Mutating a nanobody against a COQ10 START domain protein

The target is the coenzyme Q-binding protein COQ10 START domain-containing protein from Amnimonas aquatica.

Target sequence: MPRMLLLACLAALPAAWMPAAWSSDWALRKQDSERDIRVYQRDRDDSAYDDLYAVTHMPGSVAQVEAVLADVPAMPEWASRVTHARVLKRQSSEAWIYMQYKLPYPFRARDAVVRLRRSQDDGAVTIRSQSVSGWIAAQPERLRMTNMQTTWKLSPAGGNQVRVELWGSGEPGGLKIAAGKVR

Starting nanobody, numbered sequentially rather than by an antibody scheme: QVQLVESGGGSVQPGESLRLSCQASGRIFKFKALAWYRQAPGKQRELVARIIDDGSTHYGDSAWGRFTISRDNTRNTVYLQMTSLNVEDTAVYYCNGIRFNIFAPDLREEYWGRGTQVTVSS

Predicted structure:
Amino acid sequence: MPRMLLLACLAALPAAWMPAAWSSDWALRKQDSERDIRVYQRDRDDSAYDDLYAVTHMPGSVAQVEAVLADVPAMPEWASRVTHARVLKRQSSEAWIYMQYKLPYPFRARDAVVRLRRSQDDGAVTIRSQSVSGWIAAQPERLRMTNMQTTWKLSPAGGNQVRVELWGSGEPGGLKIAAGKVR
Amino acid sequence: QVQLVESGGGSVQPGESLRLSCQASGRIFKFKALAWYRQAPGKQRELVARIIDDGSTHYGDSAWGRFTISRDNTRNTVYLQMTSLNVEDTAVYYCNGIRFNIFAPDLREEYWGRGTQVTVSS
């Protein structure tokens, strides 16, 4: 009887028996429910540096939030680790920005030159940054960050809110540690 | 769930040498700083030596000139080589590691080993 075969085939399957992808799952690292902030990290097996994804919602319009990000010299006022930021060049939808960062003791301060590229689609604004060389000589008191990239995405979220997303990845400077001893 | 496990402690006489090892259960290159601390009875824990991700090292006053920190990423181990030991070096020695994401450095993790006893007595 077809009904008997259907009942036999309804035995419970292991619902999640898939190999854990060594492809990276984002793991929640911090949640601030009061401010609606979530920070995720993705482990990278081949690197000392893990990826970051952060998301929050803010009141206002996309244009208002973008204006805060575009006021580059004011970055130290809202980005707690940025100690200095200035525009080196603007051209069309691109900009080159010099930034200095402090890190908690005992780590050396960092700096970077990044190329920003802005795009817009369907009311959302995307700002991609990528570290570049050849603009400002490295300084001995700061570690120059290279091979670093970020993406900011600002999108309407309804109810006079903006969804703000940040992705960060790359190998942002420091000692290149080979498979071997470091003295 | 990264663990740091110290070994190599023991009893020695003044003037002798000892090497401590700290093995990480994960990849040691994920740590932005690795350090040795010590705590003698009745005293506060103090820094002995630190190595950070740019390769630079820092030594506490009590360790200067006598102790050397090093790391071996292949063996997932950080070492403390101690020479010219004296009775004031008697303490529990702790391995310490700091990890953080460069894009959110205030969200950091600090790991401590359980410690290994070093006793210097004549």
């Amino acid at each position: 009887m077809p009904r008997m075969l259907l009942l036999a085939c309804l035995a419970a399957l292991p619902a999640a028996w898939m190999p854990a992808a060594w492809s990276s799952d984002w793991a929640l690292r911090k949640q601030d429910s009061e401010r609606d902030i979530r920070v995720y990290q993705r482990d990278r097996d081949d690197s000392a540096y893990d990826d970051l994804y952060a998301v929050t919602h803010m009141p206002g319009s996309v244009a208002q939030v973008e204006a805060v990000l575009a006021d580059v010299p004011a970055m130290p006022e809202w980005a707690s680790r940025v100690t200095h930021a200035r525009v080196l060049k603007r051209q069309s939808s691109e900009a080159w920005i010099y930034m200095q960062y402090k890190l908690p003791y005992p780590f050396r301060a960092r700096d970077a030159v990044v190329r920003l590229r802005r795009s817009q689609d369907d009311g959302a604004v995307t700002i991609r940054s990528q570290s570049v060389s050849g603009w400002i000589a490295a300084q001995p008191e700061r570690l120059r960050m290279t091979n670093m990239q970020t993406t900011w995405k600002l999108s309407p979220a309804g109810g006079n809110q903006v969804r703000v997303e940040l992705w960060g990845s790359g190998e942002p400077g420091g000692l290149k540690i080979a498979a071997g001893k470091v003295r | 769930q990264v663990q740091l496990v110290e070994s190599g402690g023991g009893s020695v006489q003044p003037g002798e040498s000892l090497r401590l090892s700290c093995q990480a259960s994960g990849r040691i290159f994920k740590f932005k700083a690795l350090a040795w601390y010590r705590q003698a009875p009745g005293k506060q824990r103090e820094l002995v030596a630190r190595i950070i991700d740019d390769g630079s090292t820092h030594y506490g006053d009590s360790a200067w000139g006598r102790f050397t920190i090093s790391r071996d990423n292949t063996r997932n181990t950080v070492y403390l080589q101690m020479t010219s030991l004296n009775v004031e070096d008697t303490a529990v020695y702790y391995c310490n590691g700091i990890r953080f994401n460069i894009f959110a450095p205030d969200l950091r993790e600090e790991y401590w080993g359980r410690g290994t006893q070093v006793t210097v007595s004549s």

Every structure and outcome here is a computed prediction, with nothing measured at the bench.

1. Following K32->W/I51->E/D53->Y/F103->L, how does the binder compare with the starting design? It is predicted to bind far worse. Binder W32 loses lysine's hydrogen bond to the target's A48 backbone, Y53 gives up a salt bridge with target R110, and the smaller L103 no longer reaches target T150. Binder position 51 makes no lasting contact either way. The pose shifts, and no single mutation can be blamed.

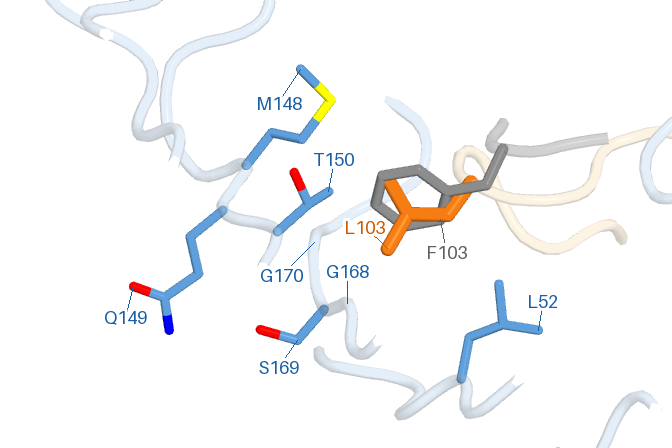
Binder F103->L near target L52, M148 and T150, with the old side chain gray, the new one orange and target residues blue. In every panel, a dashed line is a polar contact in that particular model; the text follows the consensus of the predictions, so the two can differ.

2. Should D54->N/F100->L be avoided? Not necessarily, since predicted binding is about the same. In CDR2, binder position 54 trades its salt bridge with target R108 for a backbone hydrogen bond to target G174. In CDR3, leucine keeps phenylalanine's contact with target F107. Neither the charge nor the ring seems essential, but the starting design stays.

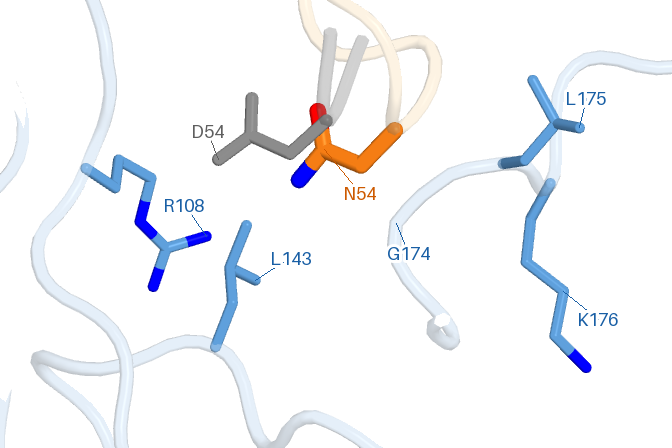
Binder D54->N beside target R108, L143 and G174.

3. Is K30->N/E109->Y an improvement or a regression? Neither: it is predicted to perform on par, and is not kept. Binder N30 still touches target A48 but loses lysine's salt bridge with target D50, while binder Y109 replaces a salt bridge to target R29 with a hydrogen bond. The pose shifts and binder R99 pairs with target D43, which may compensate.

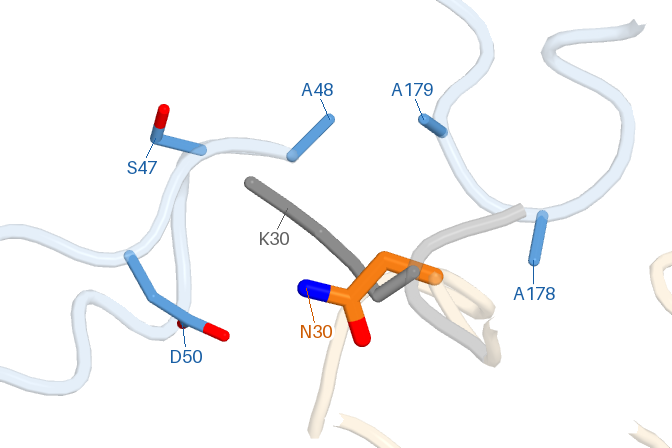
Binder K30->N near target S47, A48 and D50, with the old binder overlaid on the new pose.

4. How does K32->Y/I102->M/L107->W bind compared with the best design so far? More weakly, by prediction. Binder Y32 bonds to the backbone of target P106 and R108 instead of A48. Binder M102 leaves the nonpolar target patch of L103, M145 and P172 for L52, and binder W107 moves from target K30 and V39 to R81, L103 and P104. The new contacts apparently do not repay the lost ones.

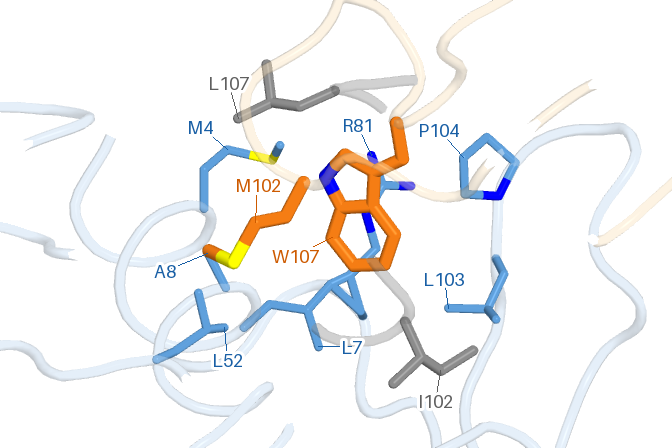
Binder L107->W and I102->M near target L52, R81 and L103, with the old binder overlaid on the new pose.

5. If D54->L/F100->I were made, would the binder lose its grip? No, its grip is predicted to tighten, and both mutations carry forward. Binder L54 gives up the salt bridge with target R108 to lie against target G173 and G174, where the absence of side chains may let leucine approach closely. Binder I100 keeps target F107 and exchanges L103 for P104. Step 2 made similar contacts without a gain, so the advantage could lie in the nonpolar residue at 54, isoleucine's shape at 100, or both.

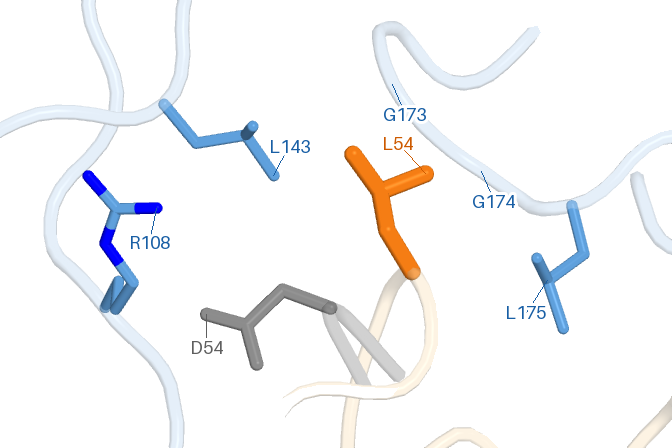
Binder D54->L beside target R108, G173 and G174.

6. Weaker or stronger: the binder with L54->Y/I100->L/D106->E/L107->Y? Weaker, in the prediction. The bulkier binder Y54 moves off the target glycines onto L175 and I177. Binder L100 and E106 keep their predecessors' partners, while Y107 touches target K30 and V39 instead of R29 and K30. Binder I98 also loses target P106, so several small disturbances may add up.

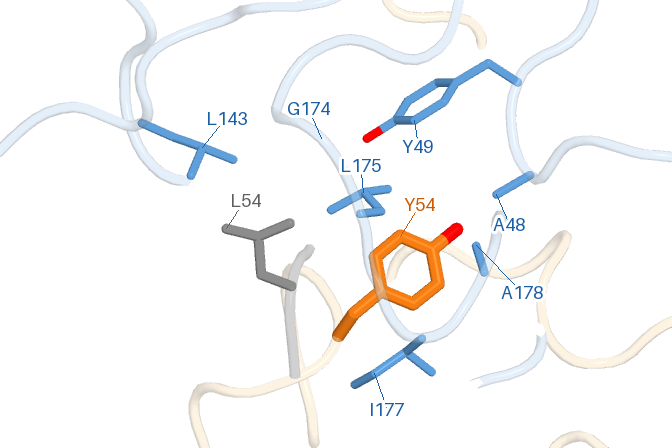
Binder L54->Y near target G174, L175 and I177.

7. After R27->G/K32->L/R99->Q, how does binding compare with the best design so far? It is predicted to be far worse, and the binder cannot be placed reliably. Previously, binder R99 paired with target D43 and D50, K32 bonded to the target's A48 backbone, and R27 grazed target D45. Every mutation removes a positive charge, which probably suits this acidic stretch poorly.

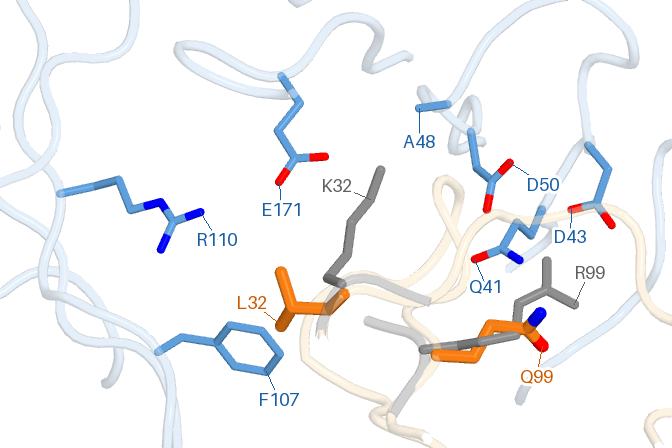
Binder K32->L and R99->Q near target D43, A48 and D50, with the variant overlaid on the earlier pose.

8. Should R99->G/N101->I/I102->V be avoided? Yes, predicted binding drops sharply, leaving no trustworthy pose to inspect. Glycine cannot supply binder R99's salt bridges, and an isoleucine side chain cannot reproduce binder N101's hydrogen bond to target Q41. Valine shortens a side chain that lay against target L103, M145 and P172. Any of these could contribute.

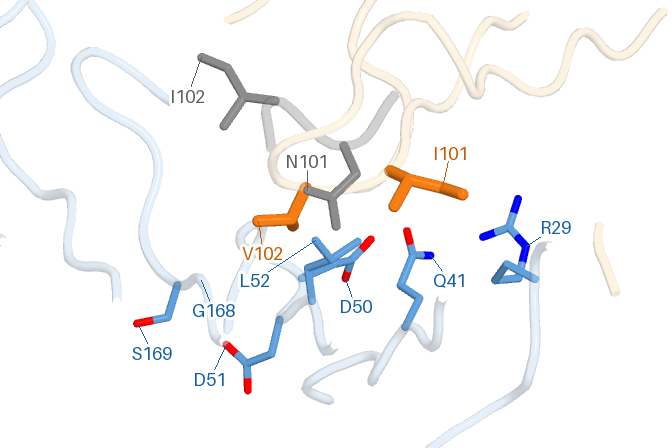
Binder I102->V and N101->I near target Q41, D50 and L52, with the variant overlaid on the earlier pose.

9. Is D53->T/I98->Q/N101->W an improvement or a regression? A large predicted regression, with no convincing arrangement of the complex. Binder position 53 loses the charge that paired with target R110, and 98 turns polar where it met target P106 and F107. Tryptophan may also be too large for binder N101's place beside target Q41.

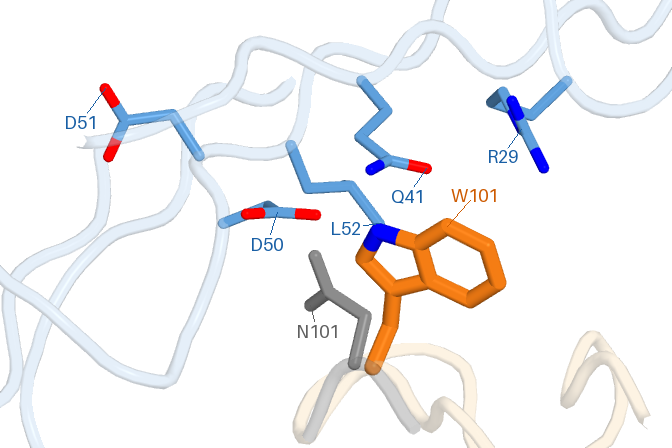
Binder N101->W beside target Q41, D51 and L52.

10. How does K32->Q/D106->F/E109->Y bind relative to the best design so far? More tightly, by prediction, so these mutations are kept. Binder Q32 preserves the contacts with target A48 and F107, suggesting that they need no positive charge. Binder F106 exchanges a salt bridge with target R81 for packing against target K30 and V39, while Y109 only brushes target R29. The new nonpolar contact is a plausible source of the gain, though it is not tested alone.

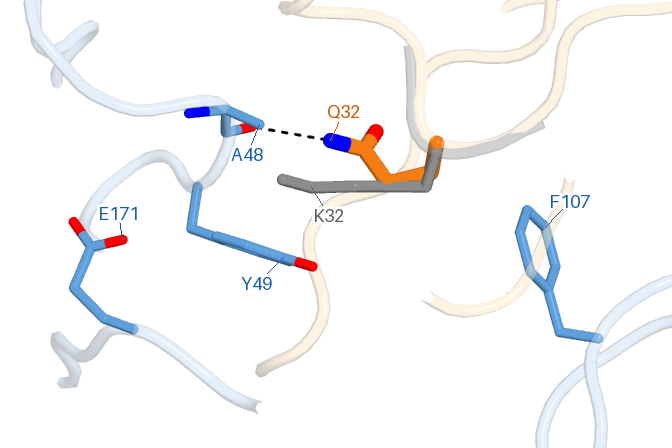
Binder K32->Q near target A48, Y49 and F107.

11. Would K30->D/I100->F/P105->W/R108->Y loosen the binder's grip? Yes, the predicted grip is much looser. Binder K30 had salt bridges with target D43 and D50; aspartate loses them and only skims target S47 and A48. Neutral asparagine was tolerated in step 3, on an earlier design, so charge repulsion is a reasonable suspect. However, binder W105 also loses target L103 and P104, even as F100 picks up the former and Y108 the latter.

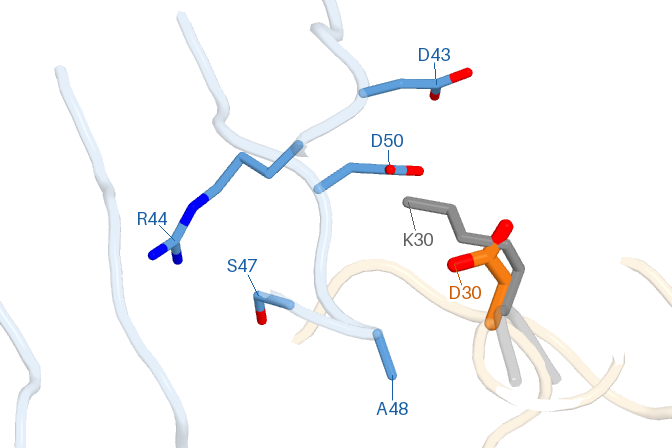
Binder K30->D near target D43, S47 and D50.

12. Weaker or stronger: the binder with H58->Y/R108->F? It is predicted to be weaker. Binder position 58 has no persistent target contact before or after. Binder F108 rests against target P104, where arginine had only grazed Y105 and P106. Elsewhere, binder L54 and R71 lose target P172 and V182, respectively. The contacts do not clearly explain the decline.

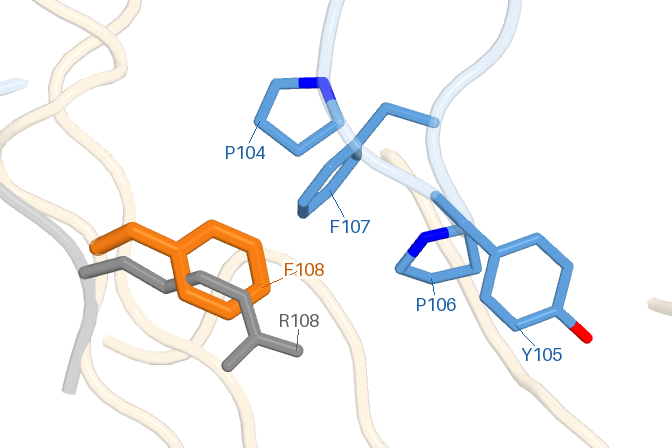
Binder R108->F beside target P104, Y105, P106 and F107.

13. Following R50->Y/I102->V, how does the binder compare with the best design so far? It is expected to bind worse. Binder Y50 stays against target P106 but lacks arginine's hydrogen bond to target Y105. Binder V102 touches target Y49 instead of M148, and binder I52 loses target F107. Either the missing bond or valine's shorter reach could be responsible.

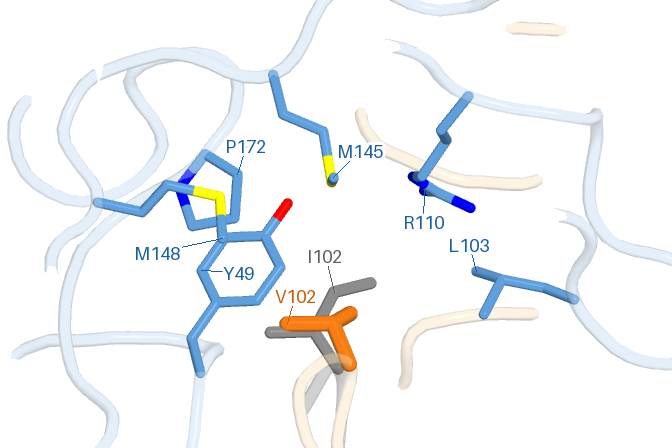
Binder I102->V near target Y49, M148 and P172.

14. Should F103->L/A104->L/P105->E be avoided? Yes, predicted binding falls steeply, and the pose shifts. Binder L103 retains target L52, G168 and S169 but loses M148 and T150. Binder L104 moves from target L52 to L166, and E105 abandons target L103 and P104 for polar bonds with S80 and R81. As in step 1, leucine may underfill phenylalanine's site, though other mutations accompany it both times.

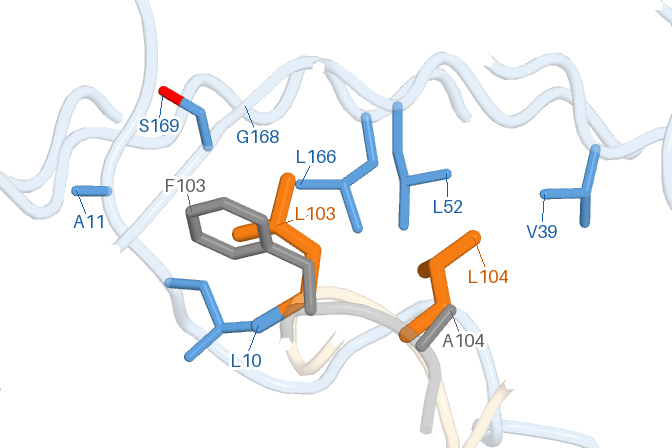
Binder F103->L and A104->L near target L52, L166 and G168.

15. Is N101->L/Y109->K an improvement or a regression? A large regression in predicted binding. Binder L101 loses the hydrogen bond to target Q41 and hardly meets target D50, binder K109 finds no stable partner, and the pose moves. Since binder Y109 made only a marginal contact, the loss of asparagine's polar group is the likelier cause, although lysine near target R29 could add repulsion.

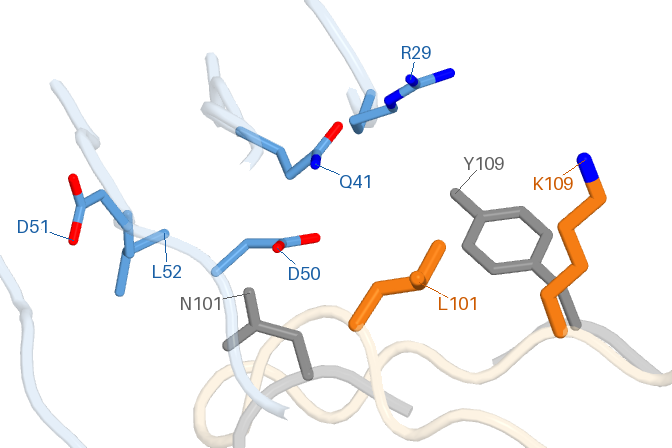
Binder N101->L and Y109->K near target R29, Q41 and D50.

16. How does I28->L/F29->S/F31->L/R108->F bind compared with the best design so far? It is predicted to bind more tightly, and the mutations are kept. Binder positions 28 and 31 remain without steady target contacts, while S29 loses most of phenylalanine's packing against target S47 and A48. Binder F108 now reaches target F107 as well as P104. That aromatic contact may help, but the same mutation was part of a loss in step 12, so the CDR1 changes or the retained binder H58 probably matter.

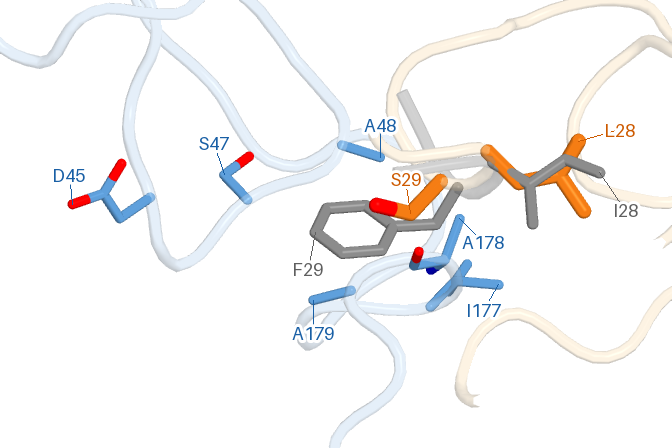
Binder F29->S and I28->L near target S47, A48 and A179.

17. If I98->T/R99->E/N101->Q/I102->V were made, would the binder lose its grip? Yes, the predicted grip weakens greatly, and no dependable pose emerges. Binder E99 puts a negative charge where arginine paired with target D43 and D50, making repulsion a likely factor. The other mutations shrink binder I98 and I102 and lengthen the amide that bonded to target Q41 and the D51 backbone.

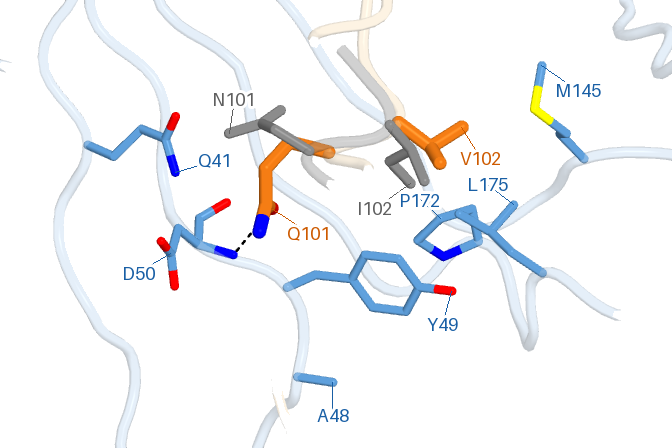
Binder I102->V and N101->Q near target Q41, Y49 and P172.

The best design overall comes from step 16 and includes the mutations from steps 5 and 10. It carries I28->L/F29->S/F31->L/K32->Q/D54->L/F100->I/D106->F/R108->F/E109->Y and is predicted to bind far better than the starting nanobody.

Final sequence: QVQLVESGGGSVQPGESLRLSCQASGRLSKLQALAWYRQAPGKQRELVARIIDLGSTHYGDSAWGRFTISRDNTRNTVYLQMTSLNVEDTAVYYCNGIRINIFAPFLFYEYWGRGTQVTVSS

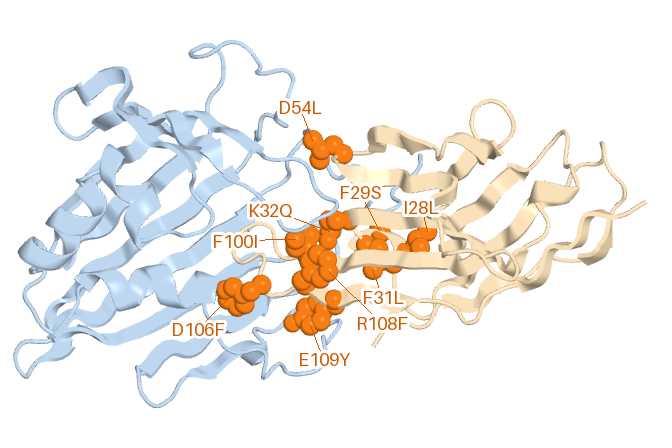
The final complex, with the target pale blue, the binder pale orange and side chains that differ from the start as orange spheres.

What does this target want from a binder? The predictions favor positive charge facing target D43 and D50, supplied by binder R27, K30 and R99. They also favor a short amide at binder 101 for target Q41, glutamine or lysine at binder 32 for the target's A48 backbone, and binder D53 opposite target R110.

Around those polar contacts, they favor nonpolar side chains of the right size. Binder I52, I98, I100 and, in the final context, F108 gather around target P104, P106 and F107. Binder I102 and F103 cover the surface around target M148, with the ring also reaching L52 and T150. Binder L54 lies against target L143, P172 and G173, and binder F106 against target L13, K30 and V39.

The predictions disfavor acids at binder 30 or 99, any tested replacement of R99 or N101, polar residues at 98, aromatic or nonpolar residues at 32, and smaller side chains at 102 or 103. Because every step combines mutations, these preferences are inferences, best supported where different combinations point the same way.